Minibinder variants against a bacterial recombinase domain protein

The target was a bacterial resolvase/invertase-type recombinase catalytic domain-containing protein, possibly represented here by a single domain.

Target sequence: MRIYIGYKYTNVADKQALIQKLLEFSSFLEKAGHQTFILGRDIQNWQGSLPLWKTFPAIIGNMLKSDAFVAYITSPVPSKGLEVEKALSAVLGKKRLFVTDSLEGDATAEDSAYVSAGNSVESTASDILAKLK

Starting binder: SKEDEREVDRAVRELGRLAREVSDKLSVENAEIFIQAFKFMLKFLEDEGKEEYKGAIYFLRKFIKVMEKVKEEIKAAQ

Structure prediction before any mutation:
């Protein structure tokens, strides 16, 4: 399947650790035969922000192509970018899972929350794939 | 710029193609909700008036028109 990976970025203390975790997570999903999309990796090259006229089409197009939306929540602070992606995935009827490292994030209020605390990235990826069927 | 507009026009055409490919999975109601969300976003950006938003405004105007056509095509197919 095609998996759109959302994440919070702005208020994350260790962005390099987040990037490494996202890349490792996507690698395990791809090893299992799935395609992944990460805006920072695939469009922004982690090198800074692009203008909205470039990012909006990329977000919309990749959400349209995707079978599922998986959000990786590492901060309790709201993210406007993630809220746009959450709204798009809901309106488009995508399968949705929200992964958090702890119970403190917005993910605990979501229907399909998954807490990864203490689990390896590989174990988290395996569990997420089982839930996506 | 003129080059930016051509890039946006290409992106809008591709998004229209993608939306039509998955239109069997969209109801008229969900297509309308989708369109209204983008109209709200467009009005917000227009009211802010920032120069950096001009490209996004141009994109949203074009994309909303395409999505209204897709909605009408779904409605006509029912």
């Amino acid at each position: 399947m095609r998996i759109y990976i959302g994440y919070k970025y702005t208020n994350v203390a260790d962005k390099q650790a987040l990037i490494q975790k996202l890349l490792e997570f996507s690698s395990f999903l791809e090893k299992a035969g799935h395609q992944t999309f990460i805006l920072g990796r695939d469009i922004q090259n982690w090198q800074g922000s692009l203008p909205l006229w470039k990012t909006f089409p990329a977000i919309i197009g990749n959400m349209l192509k995707s079978d599922a939306f998986v959000a990786y929540i590492t901060s309790p602070v709201p993210s406007k970018g993630l809220e746009v992606e959450k709204a798009l995935s809901a309106v488009l009827g995508k399968k949705r899972l929200f992964v958090t490292d702890s119970l403190e994030g917005d993910a605990t209020a979501e229907d399909s929350a998954y807490v990864s605390a203490g689990n390896s990235v590989e174990s988290t990826a395996s569990d997420i794939l089982a839930k996506l069927k | 710029s003129k080059e930016d507009e051509r890039e946006v026009d290409r992106a809008v055409r591709e998004l229209g193609r993608l939306a039509r490919e998955v239109s069997d999975k969209l109801s008229v109601e969900n297509a309308e909700i989708f369109i209204q969300a983008f109209k709200f976003m467009l009005k917000f950006l227009e009211d802010e008036g920032k120069e950096e938003y001009k490209g996004a405004i141009y994109f949203l105007r074009k994309f909303i028109k395409v999505m209204e056509k897709v909605k009408e095509e779904i409605k006509a197919a029912q």

All structures and binding outcomes described here were predicted by computation, not measured.

1. D4I+F59K lowered predicted affinity relative to the starting design. Binder D4, on helix 1, had rested against target W53, while F59, on helix 3, had covered target F56, P57 and I60. The mutant could not be placed reliably on the target. A lysine facing that nonpolar patch was the likelier culprit, although the pair did not separate the two mutations. The start remained the incumbent.

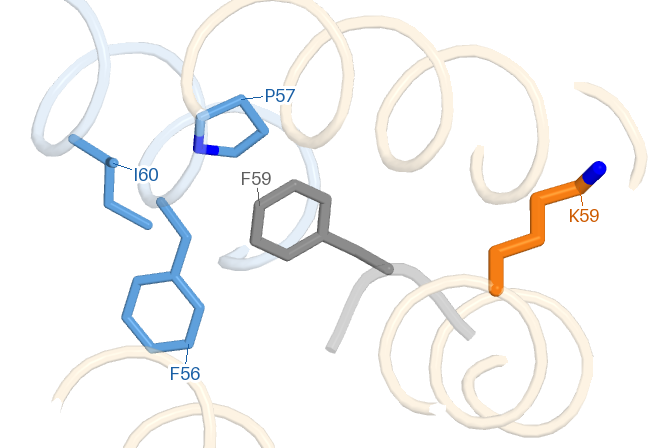
F59K overlaid on the starting pose, with the old side chain in gray, the new one in orange, and target F56, P57 and I60 in blue. Each close-up shows one of several predicted models, with close polar atoms joined by dashes; a bond that most other predictions lack is treated as absent in the text.

2. With A37L, predicted affinity increased. The alanine on binder helix 2 had made no consistent contact, whereas leucine reached target A87 and L88, and binder F34 also picked up target L92. The longer nonpolar side chain probably filled unused space against this target helix. This design became the incumbent.

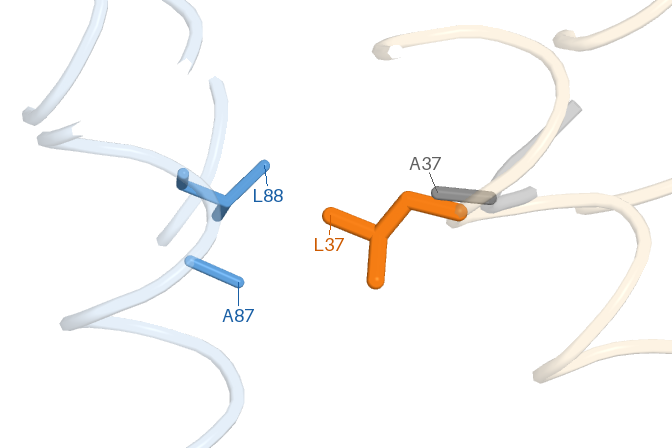
A37L beside target A87 and L88.

3. D4I alone gave a design that was expected to be a stronger binder. Isoleucine lay against target W53 just as aspartate had, but a branched hydrocarbon presumably suited the indole ring better than a carboxylate did. This also pointed further toward F59K as the problem in design 1. D4I was carried forward with A37L.

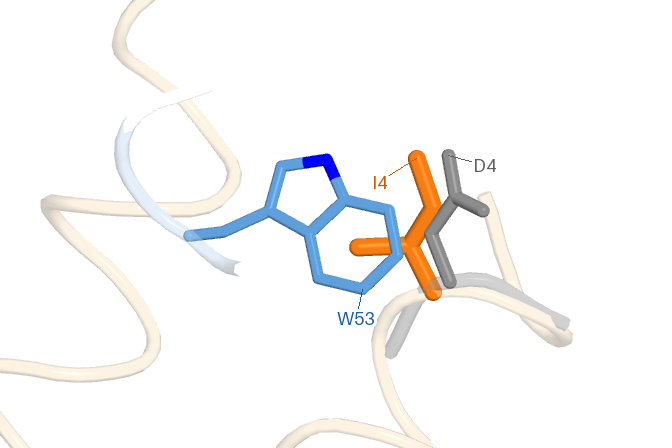
D4I against target W53.

4. L18F+A56I was much less likely to bind, by the model. On binder helix 1, L18 had touched target L64 and K65, and phenylalanine kept only K65. On helix 3, I56 added target W53 to the alanine's partners, L52 and F56, but binder L45 lost target L52, and binder F59 and L60 both lost target F56. Extra bulk at position 56 may have propped the surfaces apart, though L18F could have contributed. Neither mutation was kept.

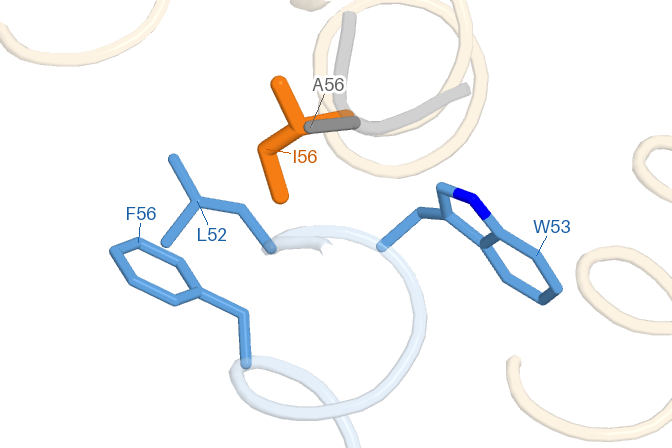
A56I among target L52, W53 and F56.

5. Predicted affinity decreased with A56M. Methionine retained target L52 and F56, and binder F38 gained a contact with the latter. However, binder L45 and Y53 came away from target L52, and binder L60 from target F56. This single mutation suggested that a small residue at position 56 let its neighbours close in on the target, and the alanine stayed.

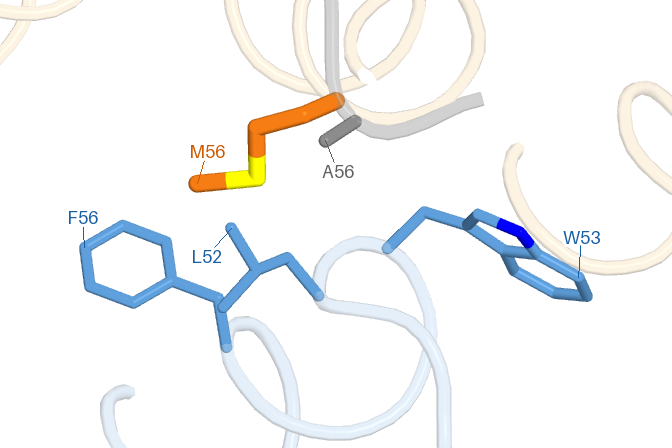
A56M with target L52, W53 and F56.

6. F59V+L60M was expected to be a much weaker binder than the incumbent. Of target F56, P57 and I60, all spanned by binder F59, valine reached only P57. Methionine at position 60 preserved the leucine's contact with target F56, while binder L45 lost target L52. Removing the broad aromatic ring seemed the more plausible cause, but L60M was not tested separately. Both were dropped.

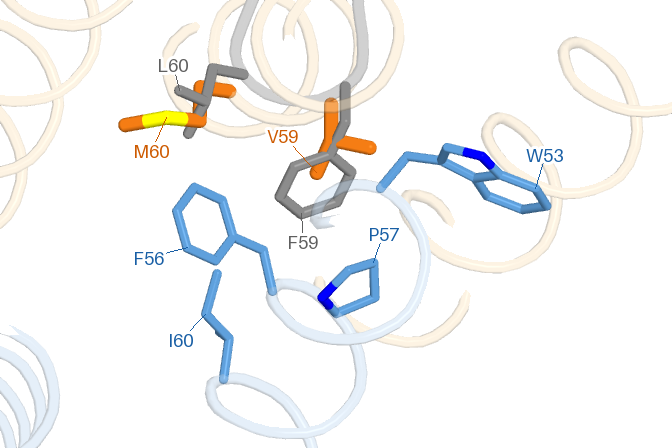
F59V+L60M facing target W53, F56, P57 and I60.

7. For I4L, predicted affinity was far lower. Either isomer sat against target W53, and the only contact lost was between binder L45 and target L52, which hardly explained so large a drop. Taken with design 3, the result suggested that shape mattered at this position as well as nonpolar character, perhaps through isoleucine's branch close to the backbone. The incumbent kept I4.

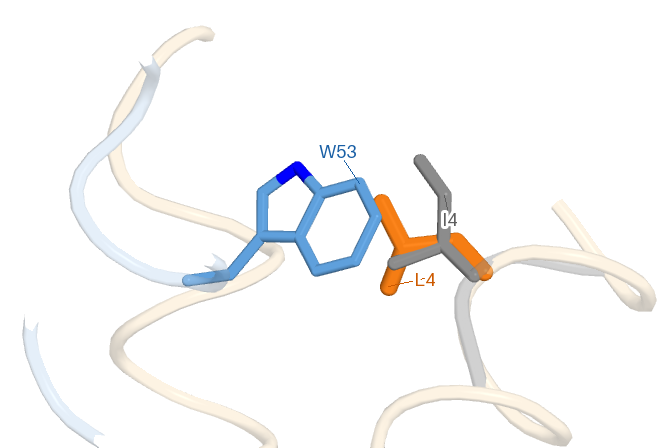
I4L next to target W53.

8. A19G made the design less likely to bind, by the model, and was set aside. Alanine and glycine each only grazed target L64, so the contacts offered no explanation. Glycine's greater backbone freedom may have destabilized binder helix 1, which carried several interface residues.

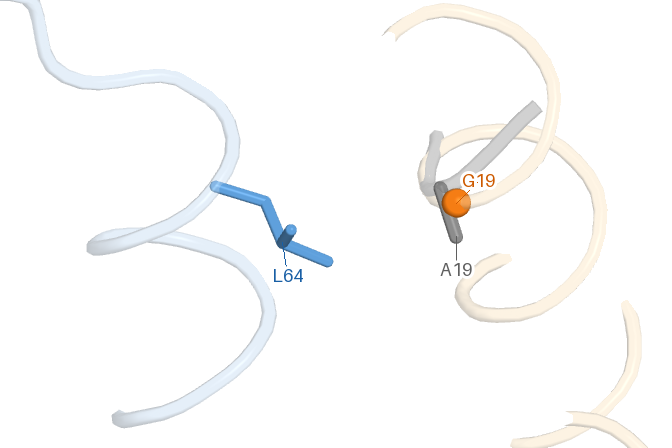
A19G near target L64.

9. L18H+A56P sharply decreased predicted affinity. In the incumbent, binder L18 had met target L64 and K65, and A56 had nestled against target L52 and F56; the mutant had no dependable binding orientation. Proline lacks the amide hydrogen needed for helical hydrogen bonding and could have distorted helix 3, although the histidine's share was unresolved. The incumbent stood.

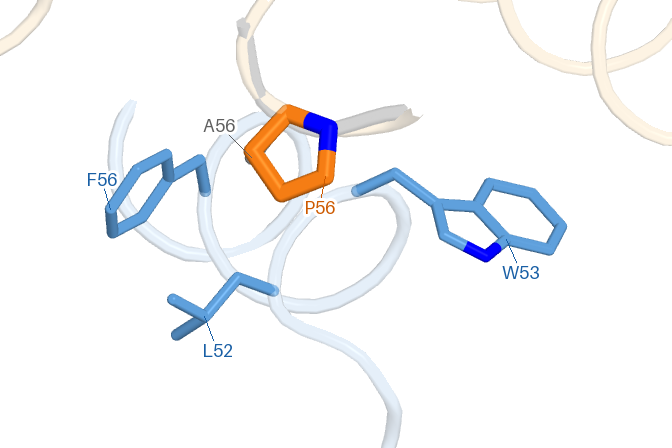
A56P alongside target L52, W53 and F56.

10. L15I+L37M left predicted affinity about the same. Binder I15, on helix 1, held the leucine's contacts with target P57 and I60, and M37 likewise held target A87 and L88. Binder M41 lost target F56 without an evident net cost. Both sites appeared to accept a similar nonpolar side chain, at least in combination, but neither mutation was adopted.

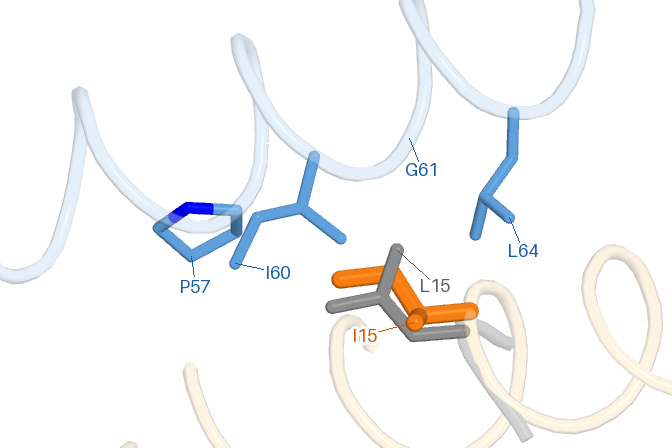
L15I with target P57, I60, G61 and L64.

11. The L26I+F63Y design was expected to be a weaker binder. Binder L26, in the loop after helix 1, had leaned on target L92, which isoleucine scarcely reached. On helix 3, tyrosine kept the phenylalanine's contact with target I60, and elsewhere binder N30 gained a hydrogen bond to the backbone of target V91. Looser loop packing or a hydroxyl in nonpolar surroundings may have outweighed that bond. The pair was discarded.

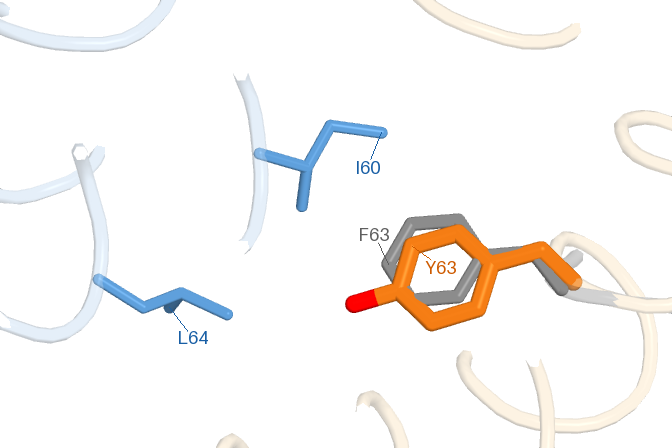
F63Y beside target I60 and L64.

12. With I33A+F38L, predicted affinity was far higher. Both mutations shortened side chains on binder helix 2. A33 still touched target V91, whereas L38 gave up the phenylalanine's contact with target L88 and only brushed its other partner, I60. Binder N30 gained a hydrogen bond to the target V91 backbone. Less bulk may have let the helix settle more comfortably, but neither mutation could be credited alone, and the same bond had not been enough in design 11. Both joined D4I and A37L in the new incumbent.

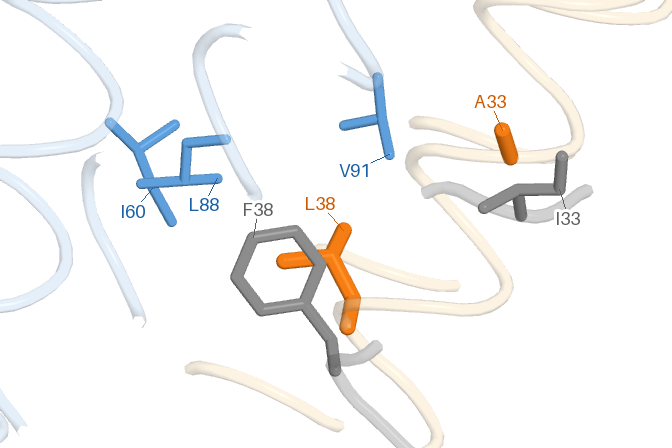
I33A+F38L opposite target I60, L88 and V91.

13. F59K, now by itself, was far less likely to bind, by the model. The phenylalanine had bridged target F56, P57 and I60, and with lysine no convincing complex emerged, as in design 1. The mutation probably both removed a broad packing surface and put a charge where none of those residues could compensate for it. Binder F59 was retained.

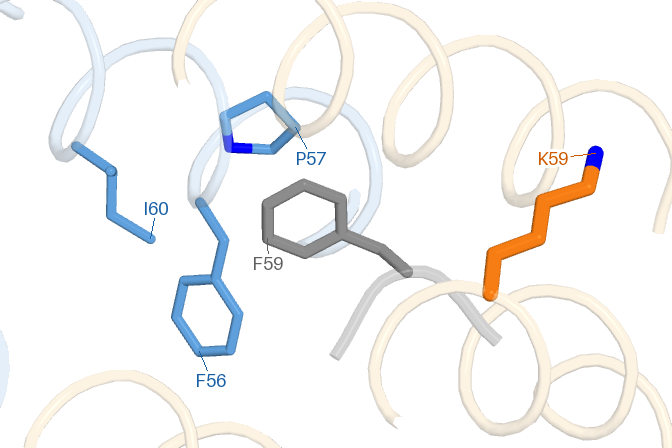
F59K superimposed on the incumbent's pose, with target F56, P57 and I60.

14. Predicted affinity decreased steeply with F63R. Binder F63, one helical turn from F59, had lain against target I60, and the arginine mutant's placement was too uncertain to assign contacts. Burying a guanidinium group against isoleucine would be costly, so this site probably also needed a nonpolar residue. The incumbent was unchanged.

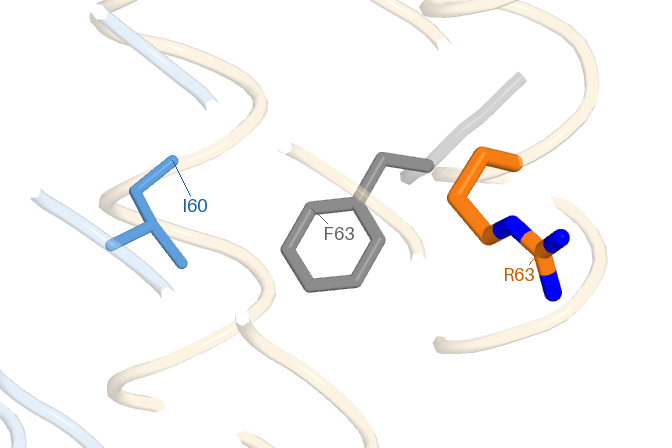
F63R laid over the incumbent's pose near target I60.

15. L18D was about as likely to bind as the incumbent, by the model. Leucine had contacted target G61, L64 and K65; aspartate touched only K65 but formed a salt bridge with it. The charge pair plausibly made up for the lost packing, so a charge seemed acceptable where the target offered a partner. With no net gain, binder L18 stayed.

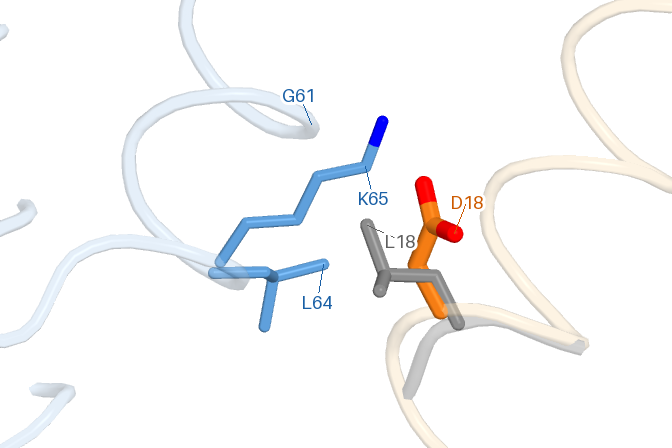
L18D with target G61, L64 and K65.

16. A33R+G55D produced no appreciable change in predicted affinity. Binder R33 still met target V91, and D55, on helix 3, settled against target W53, which glycine had only skimmed. Binder A56 exchanged target F56 for W53, and binder N30 lost its hydrogen bond to target V91. Gains and losses may have cancelled, with arginine perhaps packing through its hydrocarbon stem while leaving its charge in solvent. Neither mutation was carried forward.

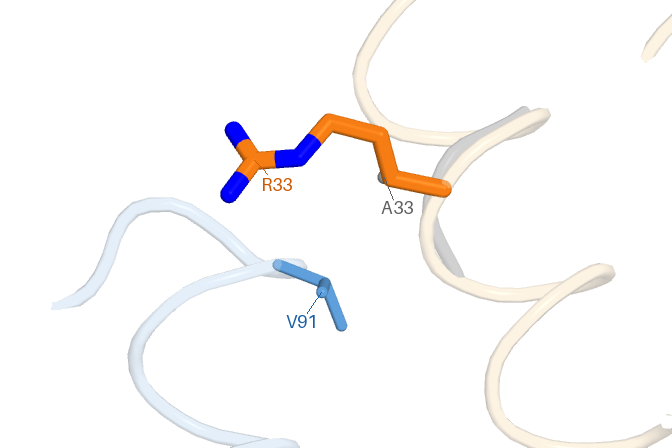
A33R against target V91.

17. L60F was expected to bind about as well as the incumbent. Phenylalanine contacted target F56 as leucine had, but binder L45 lost target L52 and binder A56 lost target F56. Any benefit from pairing two aromatic rings may have been offset by displacing these neighbours, and the leucine was kept.

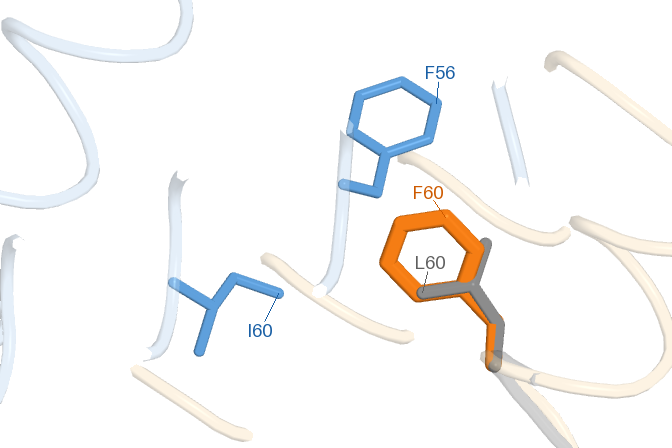
L60F beside target F56 and I60.

The best design overall was design 12, which carried D4I+I33A+A37L+F38L. Its predicted affinity was far higher than that of the start, and its interface was modelled with confidence.

Final binder: SKEIEREVDRAVRELGRLAREVSDKLSVENAEAFIQLLKFMLKFLEDEGKEEYKGAIYFLRKFIKVMEKVKEEIKAAQ

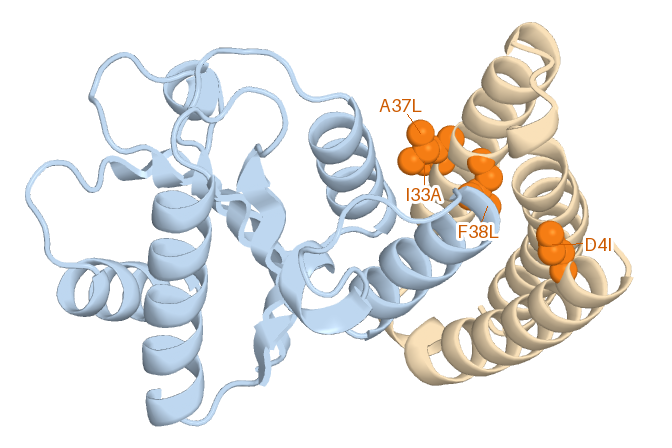
The whole final complex, with the target in pale blue, the binder in pale orange and the side chains that differ from the start as orange spheres.

Against this target, the predictions favored a largely nonpolar face with carefully sized side chains. On binder helix 3, that meant phenylalanine at 59 across target F56, P57 and I60, another at 63 against target I60, and a small alanine at 56, around which binder M41, L45, Y53 and L60 covered target L52 and F56. Helix 1 did best with isoleucine at 4 against target W53, an aliphatic residue at 15 against target P57 and I60, and alanine rather than glycine at 19. Position 18 accepted either leucine or an aspartate paired with target K65.

Along target A87, L88, V91 and L92, the favored binder offered L26, F34 and a leucine-sized side chain at 37, with the smaller A33 and L38 taken together and N30 hydrogen bonding to the target backbone. The predictions argued against positive charge at binder positions 59 and 63, leucine at 4 and added bulk at 56. Less certainly, because they appeared only in paired mutations, proline at 56 and a small side chain at 59 were also worth avoiding.